Designing a minibinder against a Rap1a/Tai family immunity protein

The site on this Rap1a/Tai family immunity protein from Enterobacterales poses a problem of mixed chemistry. Its helices present glycines and alanines, which leave shallow spaces to fill, alongside aromatic rings, acidic side chains and exposed loop backbone. A binder has to cover the nonpolar surface without stripping water from polar groups and leaving them unpaired.

Target sequence: MVNGHNILKTMVLTSLLMAFCSGAMAMDGNELYKLGQSYKDKDASAFEAGRYIGYIHGIADVFSNDVFCVPENTRNGQIYDIVYLYLQNNPKDRTKGAAVLTLDSLTEAYPCKRKGN

Starting binder sequence: DNFFDDFFDNYNNEPFGFNGFGSAGSLFFLFGQIAAVADLAQSLRRARARRKDDDDDDDAEYRYLLRLFDRAARRLRERLA

The two are predicted to dock like this:
Amino acid sequence: MVNGHNILKTMVLTSLLMAFCSGAMAMDGNELYKLGQSYKDKDASAFEAGRYIGYIHGIADVFSNDVFCVPENTRNGQIYDIVYLYLQNNPKDRTKGAAVLTLDSLTEAYPCKRKGN
Amino acid sequence: DNFFDDFFDNYNNEPFGFNGFGSAGSLFFLFGQIAAVADLAQSLRRARARRKDDDDDDDAEYRYLLRLFDRAARRLRERLA
């Protein structure tokens, strides 16, 4: 029962994840669009802009070369702008989950060519 | 807020896949990944509730979201390991 520090870290992380998952983290496209507006607006909260960037980048990192395929030398800002533009141009879809919308937009922009050989 | 504007502009101009933030930036991306898993879980629960009919489109949506959630959860576990 070996590493008290690892057990404590696991309990703290589990508690944070449970609190995080209790509803505050379930965003739809409306909330993500608001964060995206803060990302685009000079006078907006840096915290909200950072939330937008972290959310989009986190998804892109997980699913790149799996669900969509980002070409080499693509800049981070291009990723965030593609998602923002999709949200801006598809207001009727903003009631979908934020993660689904992020993936739909990136899949449309960066389809994978993996069609056999 | 010129410092933050300059910071975001510099970061946005870096290539995708570059992780130049160090530990603090890694935490932002980790929280983003956790949030994405939670959002996928919510989308999956809604699709599951709608799946009870004979509609093949609802069943296909449920299976698609299940695959996304499973992949996101596995990759998050790998990152935490």

All structures and outcomes here were predicted by computation, and none was checked by experiment.

The starting binder had 81 residues. Its first helix and the following loop laid Phe8, Tyr11 and Phe16 on the target, its second helix ran along target Tyr55 and Ile59, and its third met target Phe63 and the acidic Asp61 and Asp66. Each trial made one substitution in the best design so far.

The first trial, Ala36→Ile in the binder's second helix, was favored by the calculation. Alanine had touched only target Ile59, whereas isoleucine also reached Tyr55 and Gly58. Glycine has no side chain, so the larger hydrocarbon probably filled space above it. Elsewhere, binder Asp9 gained a salt bridge to target Lys42, and binder Glu14 a backbone hydrogen bond to target Asn76. Ile36 was kept.

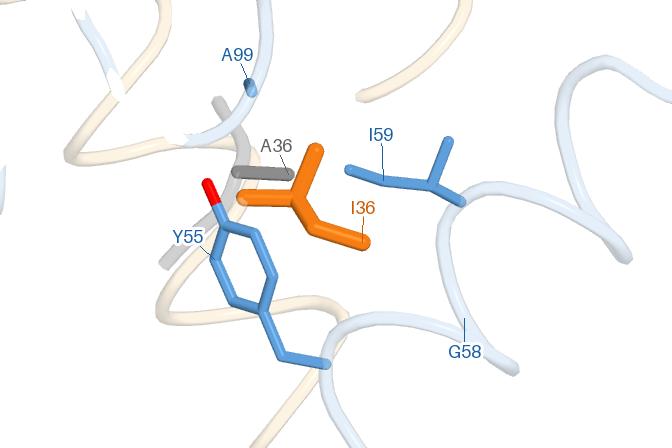
Ala36→Ile, with the old side chain in gray, the new one in orange, and target Tyr55, Gly58, Ile59 and Ala99 in blue. Throughout, dashed lines are the polar contacts of just the one model drawn; the discussion ignores those that don't recur across predictions.

With Ala38→Phe, in the same helix, computed binding went down sharply. The alanine had only grazed target Ala26, and the variant could not be placed reliably on the target. The ring may have been too bulky here, although no dependable contacts were available to show it. Alanine stayed.

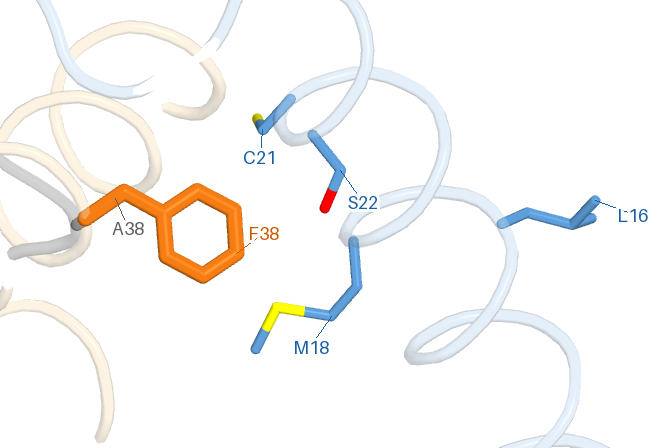
Ala38→Phe, shown with target Leu16, Met18, Cys21 and Ser22.

Ala38→Met was inferior by the score and was discarded. Again the binding arrangement was uncertain. Methionine is more flexible than phenylalanine, which might explain its milder penalty, but both need much more room than alanine's methyl group.

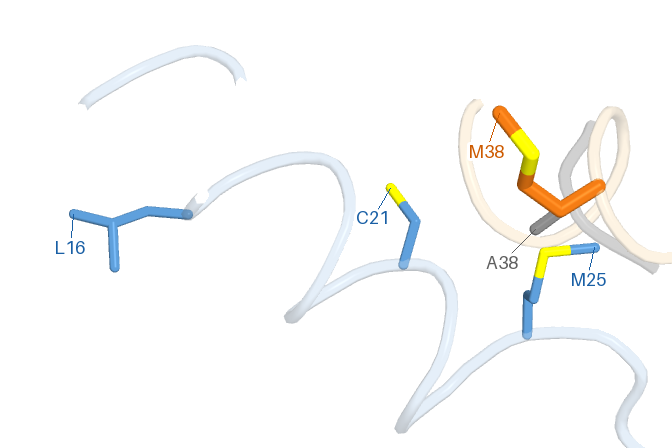
Ala38→Met, shown with target Leu16, Cys21 and Met25.

The calculation strongly disfavored Ala38→Pro, and no trustworthy complex emerged. Proline lacks the amide hydrogen that helical hydrogen bonding requires. Together, the three replacements suggested that this position needed a residue both small and comfortable in a helix, and Ala38 remained.

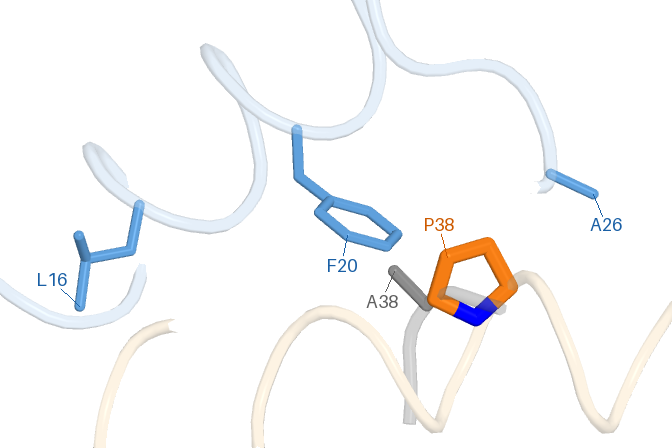
Ala38→Pro, shown with target Leu16, Phe20 and Ala26.

Leu76→Met, in the third helix, sent computed binding far down and was dropped. Leucine had made only glancing contact with target Leu16, and the methionine variant had no reliable placement. So slight a contact did not explain the loss; perhaps the leucine supported the binder's own fold.

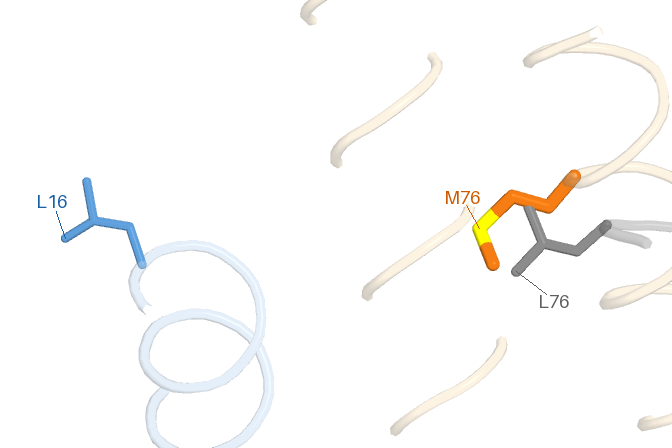
Leu76→Met, shown with target Leu16.

Asp39→Asn, in the second helix, was far inferior by the score. Aspartate had rested against target Ala26, Met27 and Tyr55, hydrogen bonding to the Met27 backbone and to Tyr55. With asparagine, the complex was uncertain. Because the two residues are nearly the same size, the likely requirement was the charged carboxylate, which accepts hydrogen bonds at both oxygens. Asp39 was retained.

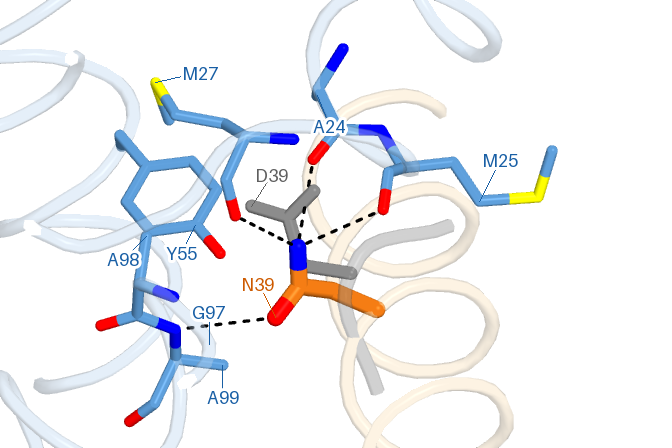
Asp39→Asn, with target residues including Met27, Tyr55 and Ala99.

Computed binding was essentially unchanged by Leu68→Ile in the third helix. Leucine had touched target Phe63 and Leu103, while isoleucine held only Phe63, and binder Phe29 picked up a contact with target Gly54. The Leu103 contact seemed dispensable in this exchange of isomers, but with no gain, leucine stayed.

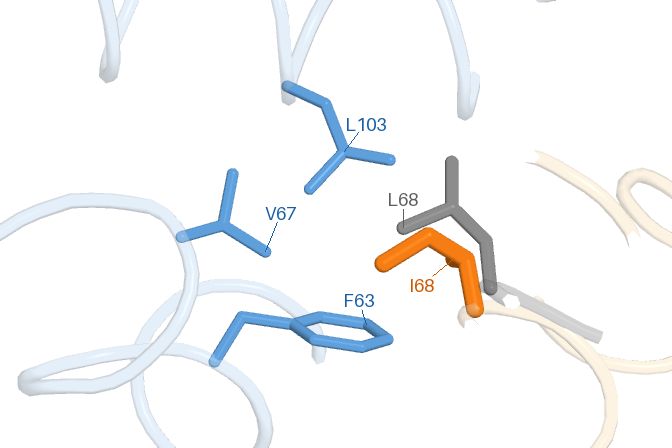
Leu68→Ile, shown with target Phe63, Val67 and Leu103.

With Phe29→Ser, in the second helix, computed binding went up. The phenyl ring had lain against target His57; the serine instead hydrogen bonded to target Asp61. A small hydroxyl plausibly suited this polar patch better than a large nonpolar ring. Binder Gln33 also gained contact with target Val62, while binder Phe16 lost target His57 and Glu14 lost a backbone hydrogen bond to target Asn76. Ser29 was carried forward.

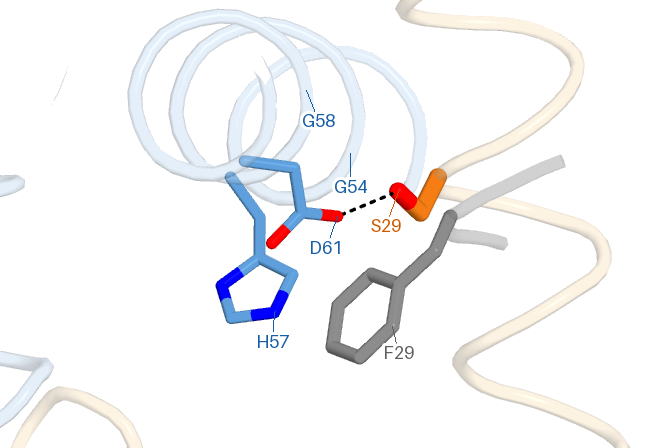
Phe29→Ser, shown with target Gly54, His57, Gly58 and Asp61.

Glu14→Tyr, in the binder's loop, came out about level by the score. Both residues made the same backbone-to-backbone hydrogen bond with target Asn76. That bond uses no side-chain atoms, which probably explained why such different residues were interchangeable. Glu14 was left in place.

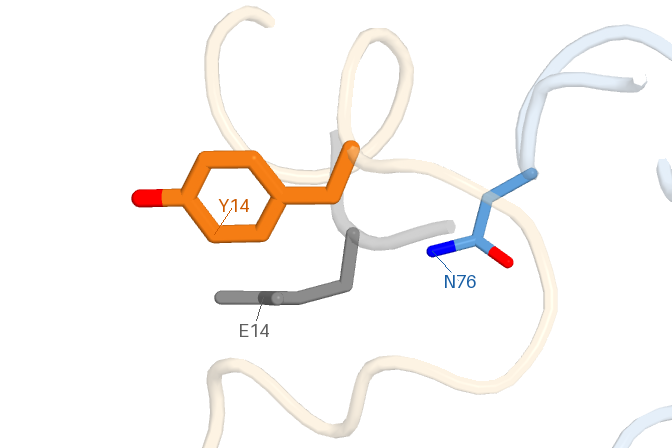
Glu14→Tyr, shown with target Asn76.

Leu68→Glu was heavily disfavored by the calculation and was rejected. Where leucine had nestled against target Phe63 and Leu103, glutamate gave no dependable arrangement. Burying a carboxylate beside those nonpolar side chains would presumably cost hydration without supplying a polar partner.

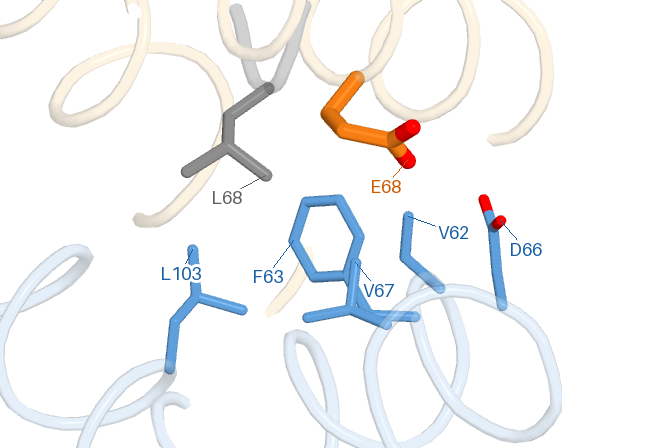
Leu68→Glu, shown with target Val62, Phe63, Asp66, Val67 and Leu103.

Computed binding fell steeply with Leu68→Tyr, which also left the binder's placement uncertain. Tyrosine brings a broad, rigid ring and a polar hydroxyl. Since isoleucine was tolerated and glutamate was not, the patch around target Phe63 appeared to prefer a medium-sized aliphatic side chain. Leu68 remained.

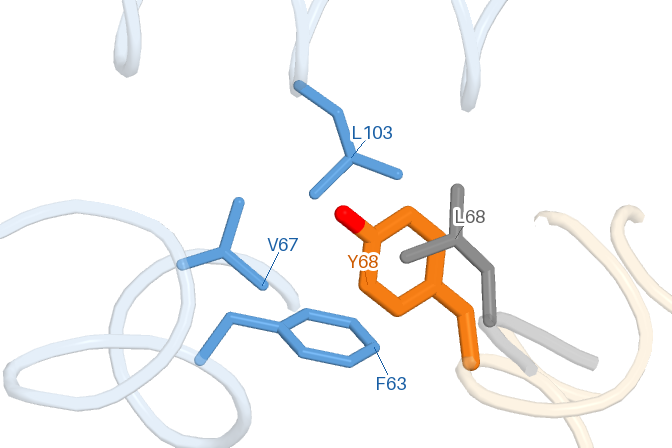
Leu68→Tyr, shown with target Phe63, Val67 and Leu103.

Arg79→Leu, near the end of the third helix, proved far inferior by the score. The arginine had formed a salt bridge with target Asp61 in the starting design but by now only brushed it, and leucine made no consistent target contact. Binder Asn12, Phe28 and Leu40 lost contacts with target Tyr39, Gly50 and Phe63, respectively, although the loop gained backbone hydrogen bonds. The local contact alone did not explain the result; weaker charge attraction or a shift in seating might have contributed. Arginine was kept.

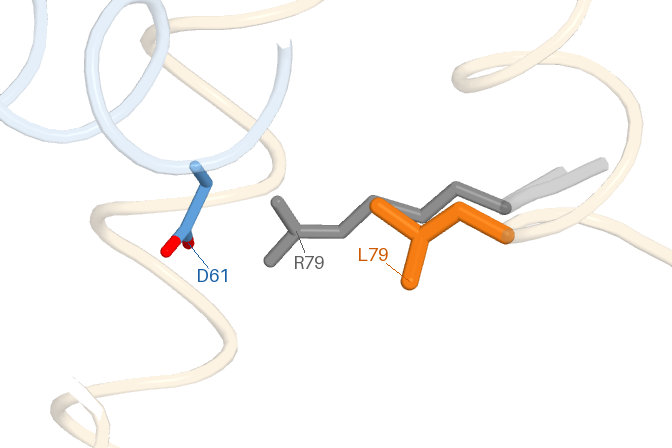
Arg79→Leu, shown with target Asp61.

Phe16→His, in the loop, left computed binding about where it was. Phenylalanine had contacted target Ala60, Ser64, Val70 and Ile79 and shared a backbone hydrogen bond with Thr74. Histidine merely skimmed target Thr74 and Arg75, and binder Asn12 lost its hydrogen bond to target Tyr39. The contacts did not explain why these losses cost so little. The substitution was not adopted.

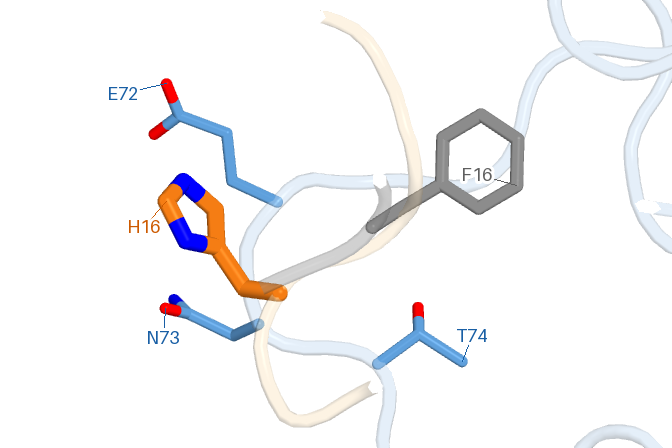
Phe16→His, with the old binder overlaid on the new pose beside target Glu72, Asn73 and Thr74.

The calculation strongly disfavored Arg71→Ile in the third helix. Arginine had lain along target Val62, Phe63 and Asp66, hydrogen bonding to the Val62 backbone and forming a salt bridge with Asp66. Isoleucine preserved only the Phe63 contact, and a regained contact between binder Phe16 and target His57 did not compensate. This border between nonpolar and acidic surface seemed to need arginine's long stem and charged tip, so Arg71 stayed.

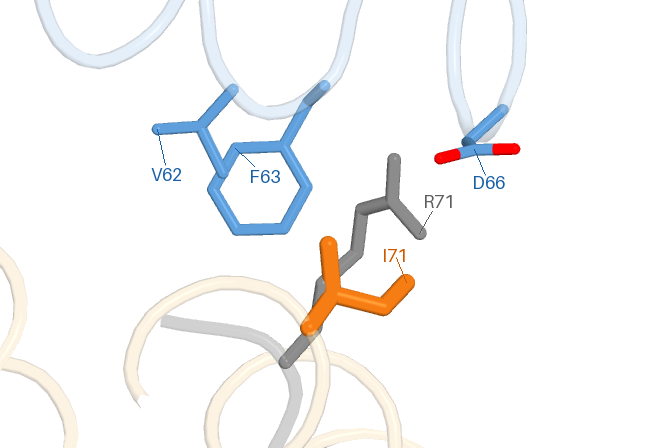
Arg71→Ile, shown with target Val62, Phe63 and Asp66.

Gly25→Ile, in the second helix, was superior by the score and was adopted. Glycine had made no lasting contact, whereas isoleucine reached target His57. Added packing may have helped, as may a steadier helix once the flexible glycine was gone. Binder Tyr11, Asn13 and Glu14 gained hydrogen bonds to target Tyr80, Arg75 and Asn76, respectively, while binder Arg75 lost one to the backbone of target Asp61.

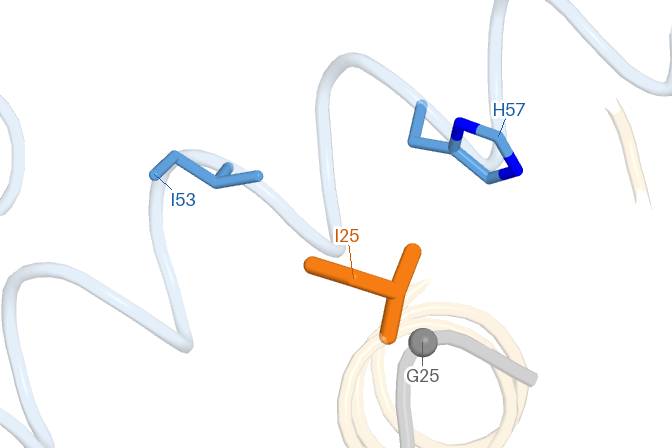
Gly25→Ile, shown with target Ile53 and His57.

Computed binding rose with Asn12→Ala in the first helix. Alanine kept the backbone hydrogen bonds to target Asn76 and Gly77 and the contact with Tyr80, but gave up the hydrogen bond to Tyr39 and the packing against Gly77. Binder Arg46 gained a hydrogen bond to the backbone of target Thr95, while binder Tyr11 lost contact with target Ile53 and its hydrogen bonds to His57 and Tyr80. These changes did not readily explain the gain; alanine's greater helix propensity is one possibility. Ala12 was kept.

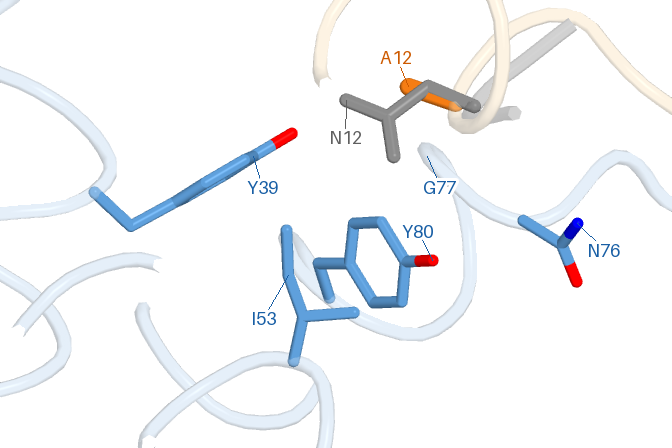
Asn12→Ala, shown with target Tyr39, Ile53, Asn76, Gly77 and Tyr80.

The best design overall combined Ala36→Ile, Phe29→Ser, Gly25→Ile and Asn12→Ala. It was far superior to the start by the score, and its interface was predicted with confidence. Some contacts had shifted along the way: Ile25 was no longer among the steady contacts, and Ser29 now lay against target His57 while binder Gln33 hydrogen bonded to target Asp61.

Final binder sequence: DNFFDDFFDNYANEPFGFNGFGSAISLFSLFGQIAIVADLAQSLRRARARRKDDDDDDDAEYRYLLRLFDRAARRLRERLA

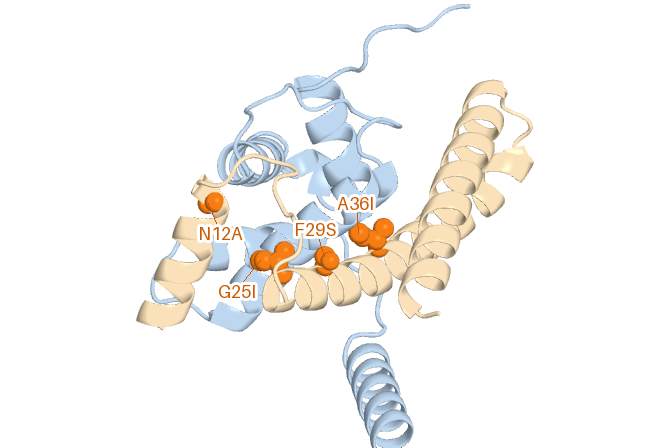
The whole final complex, with the target in pale blue, the binder in pale orange and the side chains that differ from the start as orange spheres.

Against this target, the predictions favored a nonpolar center with well-matched polar edges. In the center, binder Ile36 covered target Tyr55, Gly58 and Ile59, while binder Leu40 and a leucine or isoleucine at position 68 met target Phe63. At the edges, they favored a carboxylate at binder position 39 for target Met27 and Tyr55, arginine at 71 for target Asp66, and arginine at 79 near target Asp61. Around target His57, they preferred isoleucine at binder position 25 and a small polar serine at 29. Binder positions 12 and 14 held target Asn76 through their backbones, with alanine preferred at 12 and either tested side chain acceptable at 14.

The predictions argued against bulk or proline at binder position 38, glutamate or tyrosine at 68, methionine at 76, and removing the charge at 39, 71 or 79. Positions 38, 76 and 79 had little direct contact with the target when they were changed, so sparse contact was no assurance that a residue could be replaced without lowering computed binding.